Nanobody mutations against a helical face of an ECF sigma factor

The target, an ECF sigma factor, presents helices on which aromatic side chains lie among lysines, arginines and acidic residues. A binder has to cover the rings while accommodating the charges beside them. All structures here are predicted, and every outcome is a computed judgment of the interface, not a measurement.

Target sequence: MPMNTKSCTGSKHPGVRKLQRLLNSRRRMKDIESHLQRLEVEAQDERSSTPEQQLNLNTAQRDLNNEFRTLSKERYELWTLICKMPNDIERTFLENRYYFGMSMKEVIEDMNYSEAQIYNIQRNAVKSFCQVFSKNK

Starting nanobody: QVQLQESGGGLVQAGGSLRLSCAASGSILSRFATGWYRQAPGKQRELVAVIFLEDPDYADSVKGRFTISRDNAKNTVYLQMDSLRPEDTAVYYCNAKDMYYRPEGYWGQGTQVTVSS

Folding the sequences together gives this model.
């Protein structure tokens, strides 16, 4: 069993896992939107399709829309927690890194801090978020 | 594209009430979290209340005093502000933030709320 896993990669804190889910959800939602666009084209292209084909399209669209809605609710919930953090710089970092999905390189360039400063901001922001998450869980 | 127009601000005595309205020119249906931020002089803009779908959230400083609600037919979000205090004095801005995955957000021009003792 790993002793103290608060190092950058392998943290088991529930708040850290939620931040990772927030980051990952952006990619999944974009993929769902692309898939739904392809299904819409298929539905428009052949309205004389069989009843079985129509049912399969409807089911796929419904399932994808339900997943998309669930992800949006999770993103809203986590974003409101970020907004409750007291430090403006830490809020901006978490929004850029996890909500908008910017790479660390992009965050360093955007926020106009040194690389060392950004890593310190990250450490403090994640810690502060975990406190807010635990308080509001 | 969404355009937001606030109304309902003004001068009120402490303990009084105001109702802010935010009318949107475009659909703010299931896609946007819509609500209010406020900014007092010399302070950072802070989130006051927001609603996404039917799920409201509030800053701790206003819980129990402010109520956010949404009228989808009128494409309008309301903030009922009761038991107002001098520290609620600020410019209140309506905001709509995309909850999907796009970095889109829209702001109104702001409405002044002034609470005198």

Numbering is sequential along each chain, not by an antibody scheme. Initially, the nanobody's CDR2 lies against target Ser72, Lys73, Tyr76 and Thr80, while CDR3 reaches from Trp79 and Tyr99 across to Met29 and Glu33. Mutations always refer to the nanobody, and each mutant is compared with the parent sequence, the best design up to that point.

Mutant 1. M99D with Y100W comes out far behind in the prediction. In the parent, CDR3 Met99 rests against target Tyr76 and Trp79, while Tyr100 contacts target Met29, Phe68 and Ser72. The mutant has no reliable docked structure. A carboxylate beside aromatic rings and a bulkier indole are both plausible liabilities.

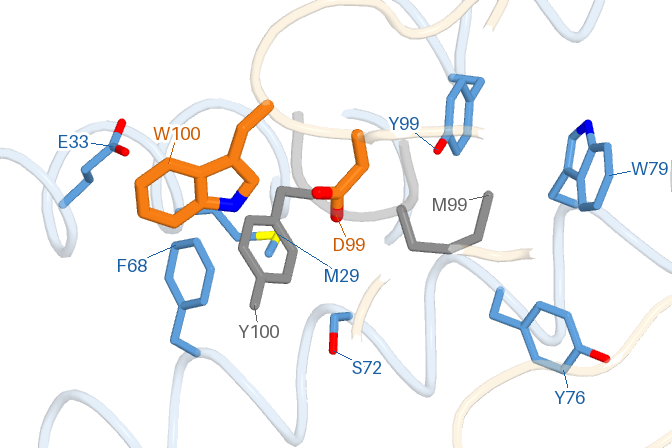
M99D and Y100W overlaid on the parent pose near target Phe68, Tyr76 and Trp79, with old side chains gray, new ones orange and target residues blue. Dashes in these pictures mark polar contacts in a single prediction; a bond that most other predictions lack is treated as absent in the text.

Mutant 2. P56I falls behind the parent. CDR2 Pro56 only grazes target Tyr76, and isoleucine makes no consistent contact. Nanobody Glu54 gains salt bridges to target Arg69 and Lys73, but Asp55 loses its backbone hydrogen bond to target Tyr76, and Asp57 its salt bridge to target Lys84. Proline may matter by shaping the loop.

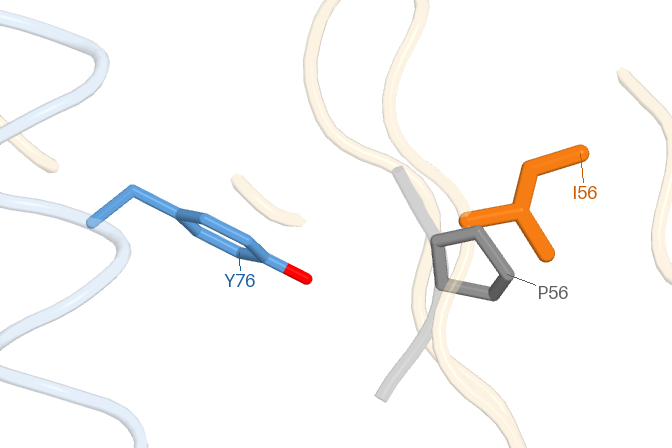
P56I beside target Tyr76.

Mutant 3. D57N comes out ahead in the prediction and becomes the parent sequence. CDR2 Asp57 touches target Thr80 and pairs with target Lys84. Asparagine, similar in size but neutral, keeps only the Thr80 contact. The salt bridge is evidently dispensable in the model, although the contacts do not explain the gain.

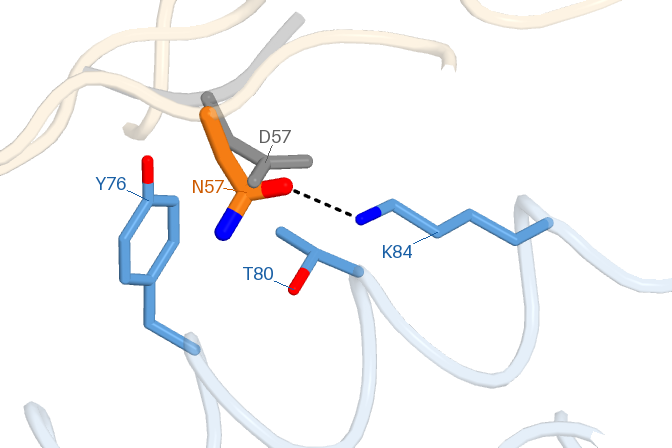
D57N with target Tyr76, Thr80 and Lys84.

Mutant 4. F52M with D55Q lands far behind, with no dependable binding geometry. In the parent's CDR2, Phe52 lies across target Ser72, Lys73 and Tyr76, and Asp55 makes a backbone hydrogen bond with Tyr76. Trading a flat ring for a flexible chain may remove support, but the glutamine's share is unknown.

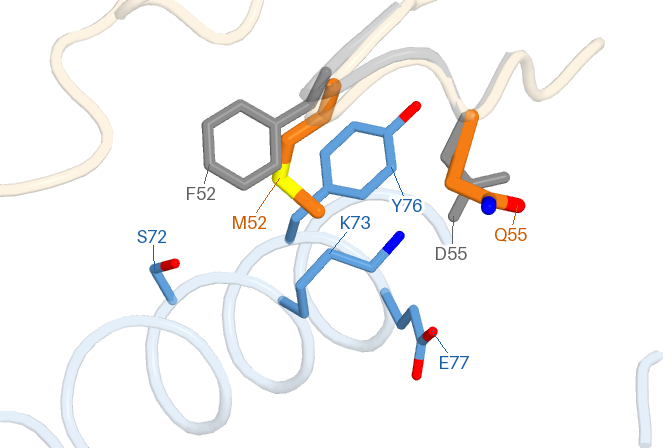
F52M and D55Q overlaid on the parent pose near target Ser72, Lys73, Tyr76 and Glu77.

Mutant 5. R102L comes out level in the prediction, and the parent stays. CDR3 Arg102 forms a salt bridge with target Glu33, whereas leucine merely brushes target Phe100. That charge pair appears to contribute little overall.

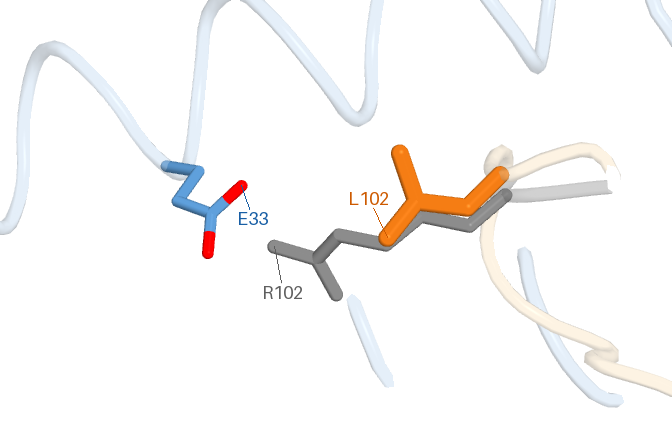
R102L near target Glu33.

Mutant 6. D55F with N57Q roughly ties with the parent and is not kept. Phe55 removes a negative charge near target Glu77, retains the backbone bond to target Tyr76 and reaches target Lys73. Gln57 touches target Tyr76 as well as Thr80. Framework Gln44 and Leu47, however, lose target Asp88 and Cys83, so gains and losses may cancel.

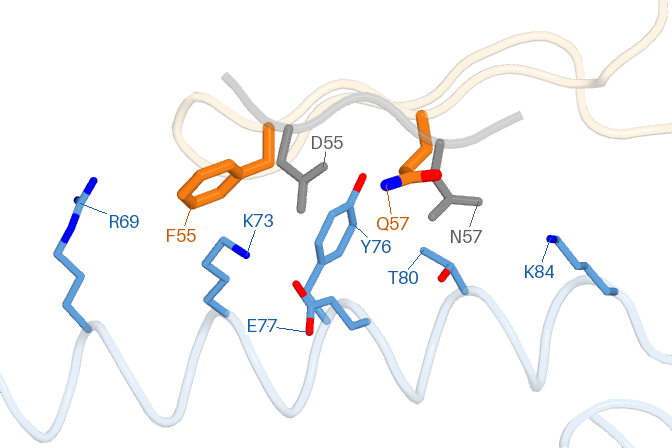
D55F and N57Q with target Lys73, Tyr76, Glu77 and Thr80.

Mutant 7. For I51G with Y100F, the prediction is far behind the parent. CDR2 position 51 hardly meets target Tyr76 in either form. Nanobody Phe100 keeps target Met29 and Phe68 but loses Ser72 and the backbone bond to Arg75, and neighboring Tyr101 lets go of target Arg26. Either the missing hydroxyl or a glycine-loosened CDR2 could be responsible.

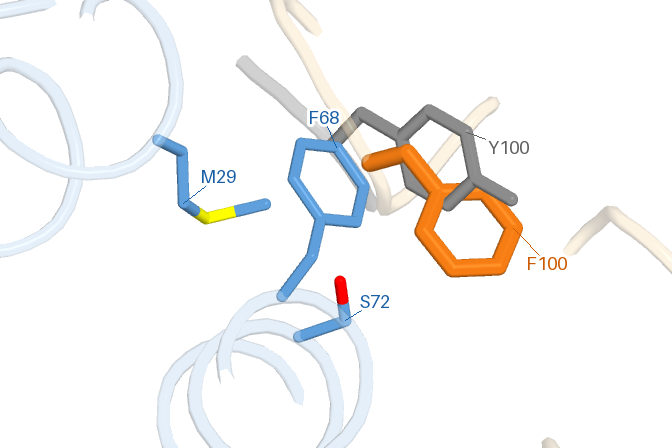
Y100F with target Met29, Phe68 and Ser72.

Mutant 8. N57R with Y101F comes out far behind and cannot be docked with confidence. In the parent, Tyr101 contacts target Arg26, Met29 and Lys30 and hydrogen-bonds to target Glu33. Phenylalanine has no hydroxyl to offer, while arginine at the Thr80 contact would bring positive charge near target Lys84. Either could hurt.

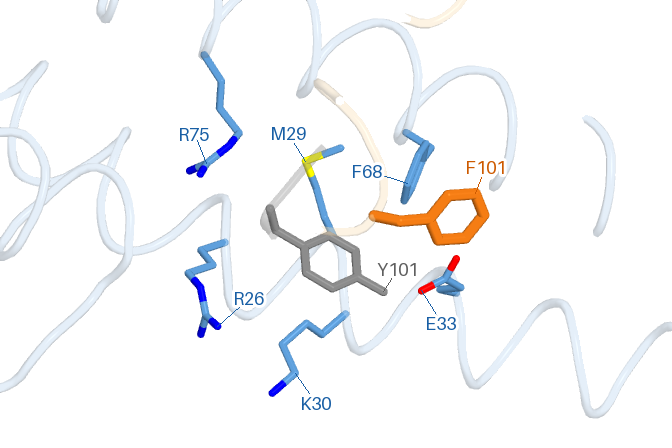
Y101F overlaid on the parent pose near target Arg26, Met29, Lys30 and Glu33.

Mutant 9. V50K alone puts the design far behind in the prediction. CDR2 Val50 nestles against target Tyr76 and Trp79, with a backbone hydrogen bond to Tyr76. No convincing complex emerges with lysine, probably because a long, charged side chain fits poorly in this hydrophobic contact.

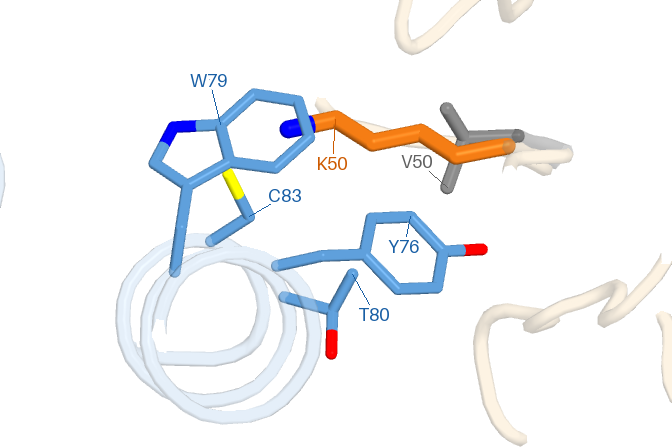
V50K overlaid on the parent pose near target Tyr76, Trp79, Thr80 and Cys83.

Mutant 10. P56I with Y58F trails far behind, and its placement is uncertain. Nanobody Pro56 and Tyr58 only skim target Tyr76 and Lys84, respectively, so direct contacts explain little. P56I is already unfavorable alone in the earlier parent, and losing the Tyr58 hydroxyl may compound a change in loop shape.

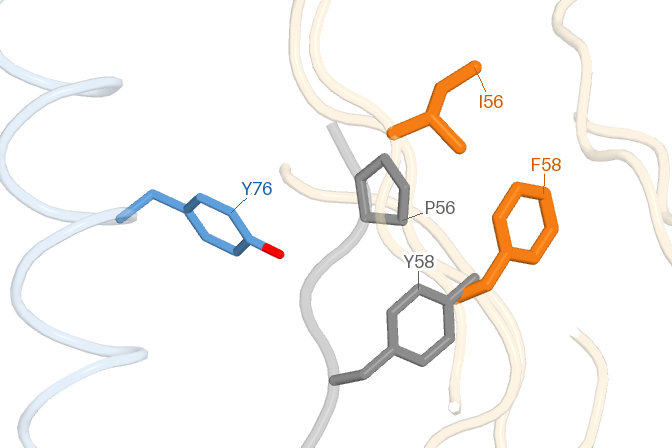
P56I and Y58F near target Tyr76.

Mutant 11. I51R with Y100A comes out about even, leaving the parent unchanged. Arg51 remains peripheral. Ala100 gives up target Met29 and Ser72 but keeps Phe68 and the backbone bond to Arg75, and nanobody Met99 gains its own backbone bond to Arg75. The ring at 100 is thus dispensable in this pairing. The Arg75 bond, lost in mutant 7, may matter more.

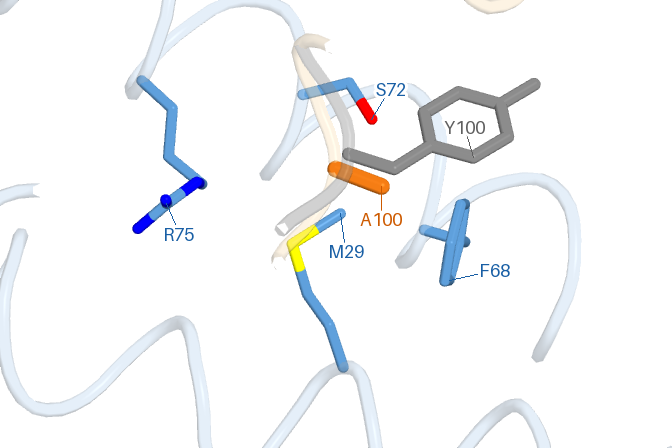
Y100A with target Met29, Phe68, Ser72 and Arg75.

Mutant 12. F52Y with K97L moves ahead in the prediction, and both mutations are carried forward. Tyr52 keeps the ring's contacts and adds a hydrogen bond to target Ser72. In CDR3, Leu97 gives up lysine's salt bridge to target Glu95 but adds target Phe100 to its contacts with Trp79 and Tyr99. A nonpolar side chain plausibly suits that aromatic cluster, though the two effects are not separated.

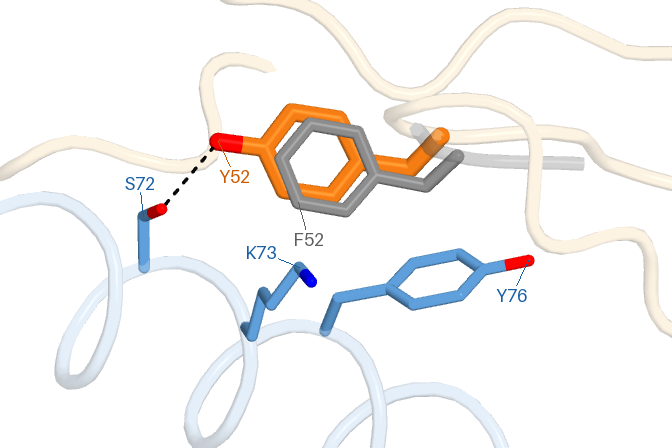
F52Y with target Ser72, Lys73 and Tyr76.

Mutant 13. D55T with R102G comes out ahead and becomes the parent sequence. Thr55 preserves the contact and backbone bond with target Tyr76 while removing the like charge near target Glu77. Gly102 abandons the salt bridge to target Glu33, as leucine does in mutant 5. Reduced repulsion may help, but mutants 4 and 6 also neutralize position 55 without a gain, so neither mutation can take sole credit.

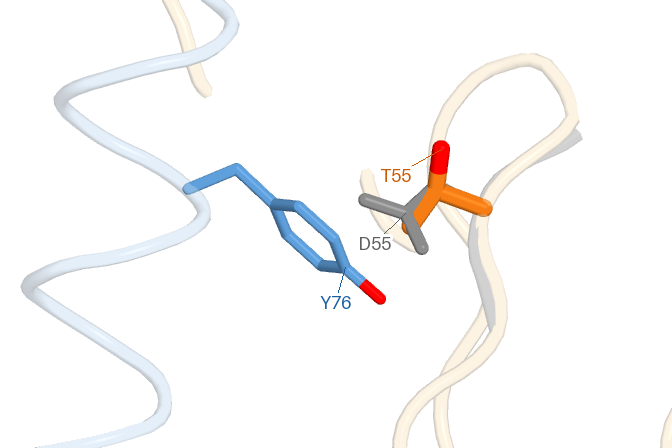
D55T beside target Tyr76.

Mutant 14. Y52F with N57V finishes behind in the prediction. Phe52 loses the hydrogen bond to target Ser72, though it gains a backbone bond to target Tyr76. Val57 keeps target Thr80 and adds Tyr76. The result is consistent with a useful Tyr52 hydroxyl, but losing the Asn57 amide could also contribute.

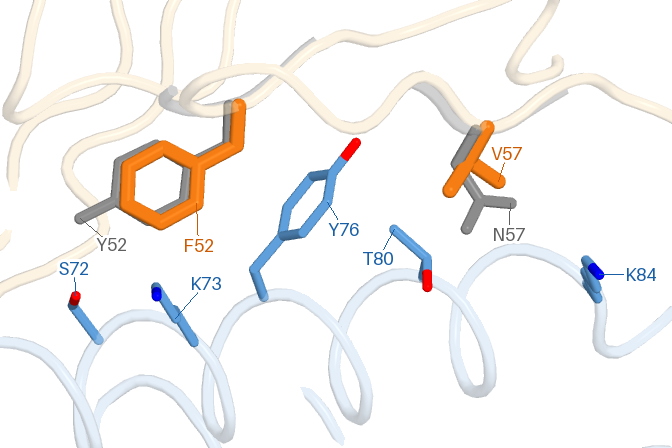
Y52F and N57V with target Ser72, Tyr76 and Thr80.

Mutant 15. D98W with M99L comes out far behind, without a trustworthy docked structure. In the parent's CDR3, Asp98 and Met99 make backbone hydrogen bonds with target Tyr99 and Arg75, respectively, and Met99 leans on target Tyr76 and Trp79. A bulky indole or a branched leucine might distort this closely fitted stretch.

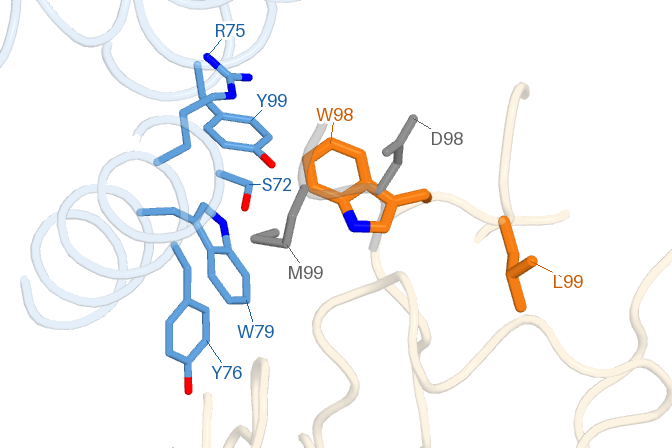
D98W and M99L overlaid on the parent pose near target Arg75, Tyr76, Trp79 and Tyr99.

Mutant 16. With Y52H and Y58S, the design drops far behind in the prediction and has no well-defined placement. Histidine is smaller and more polar than Tyr52 and may not reproduce its fit against target Ser72 and Tyr76. Serine removes a ring that scarcely touches target Lys84 but might support CDR2.

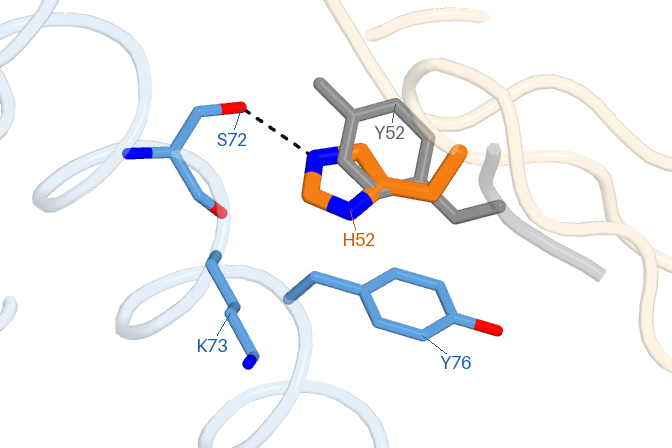
Y52H overlaid on the parent pose near target Ser72, Lys73 and Tyr76.

The best design is mutant 13, carrying F52Y, D55T, D57N, K97L and R102G. It comes out far ahead of the starting nanobody in the prediction, with a confidently modelled interface.

Final sequence: QVQLQESGGGLVQAGGSLRLSCAASGSILSRFATGWYRQAPGKQRELVAVIYLETPNYADSVKGRFTISRDNAKNTVYLQMDSLRPEDTAVYYCNALDMYYGPEGYWGQGTQVTVSS

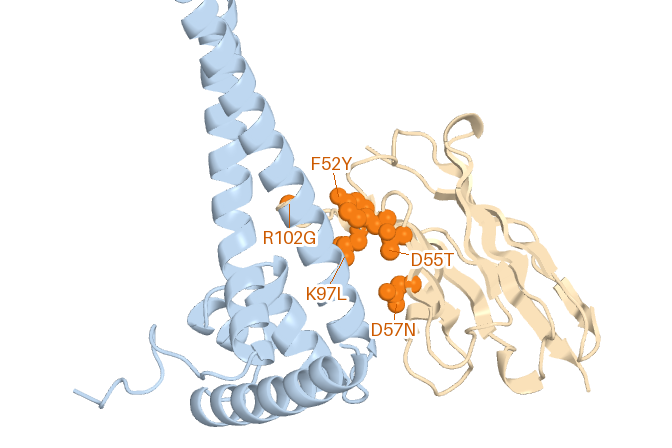
The final complex, with the target pale blue, the nanobody pale orange and side chains that differ from the start as orange spheres.

The predictions favor a binder that covers target Tyr76 and Trp79 with uncharged side chains: compact valine at nanobody position 50, methionine at 99, and leucine at 97 extending toward target Tyr99 and Phe100. They favor tyrosine at 52, hydrogen-bonded to target Ser72, and small neutral polar residues at 55 and 57. The best model also retains Tyr101 against target Arg26 through Glu33, and backbone bonds from positions 98 to 100 to target Tyr99 and Arg75. Salt bridges to target Lys84, Glu33 and Glu95 appear expendable. The clearest changes to avoid are lysine at 50 and isoleucine in place of Pro56. Replacing Met99 or Tyr101, or putting methionine or histidine at 52, also looks risky, although that evidence comes only from paired mutations.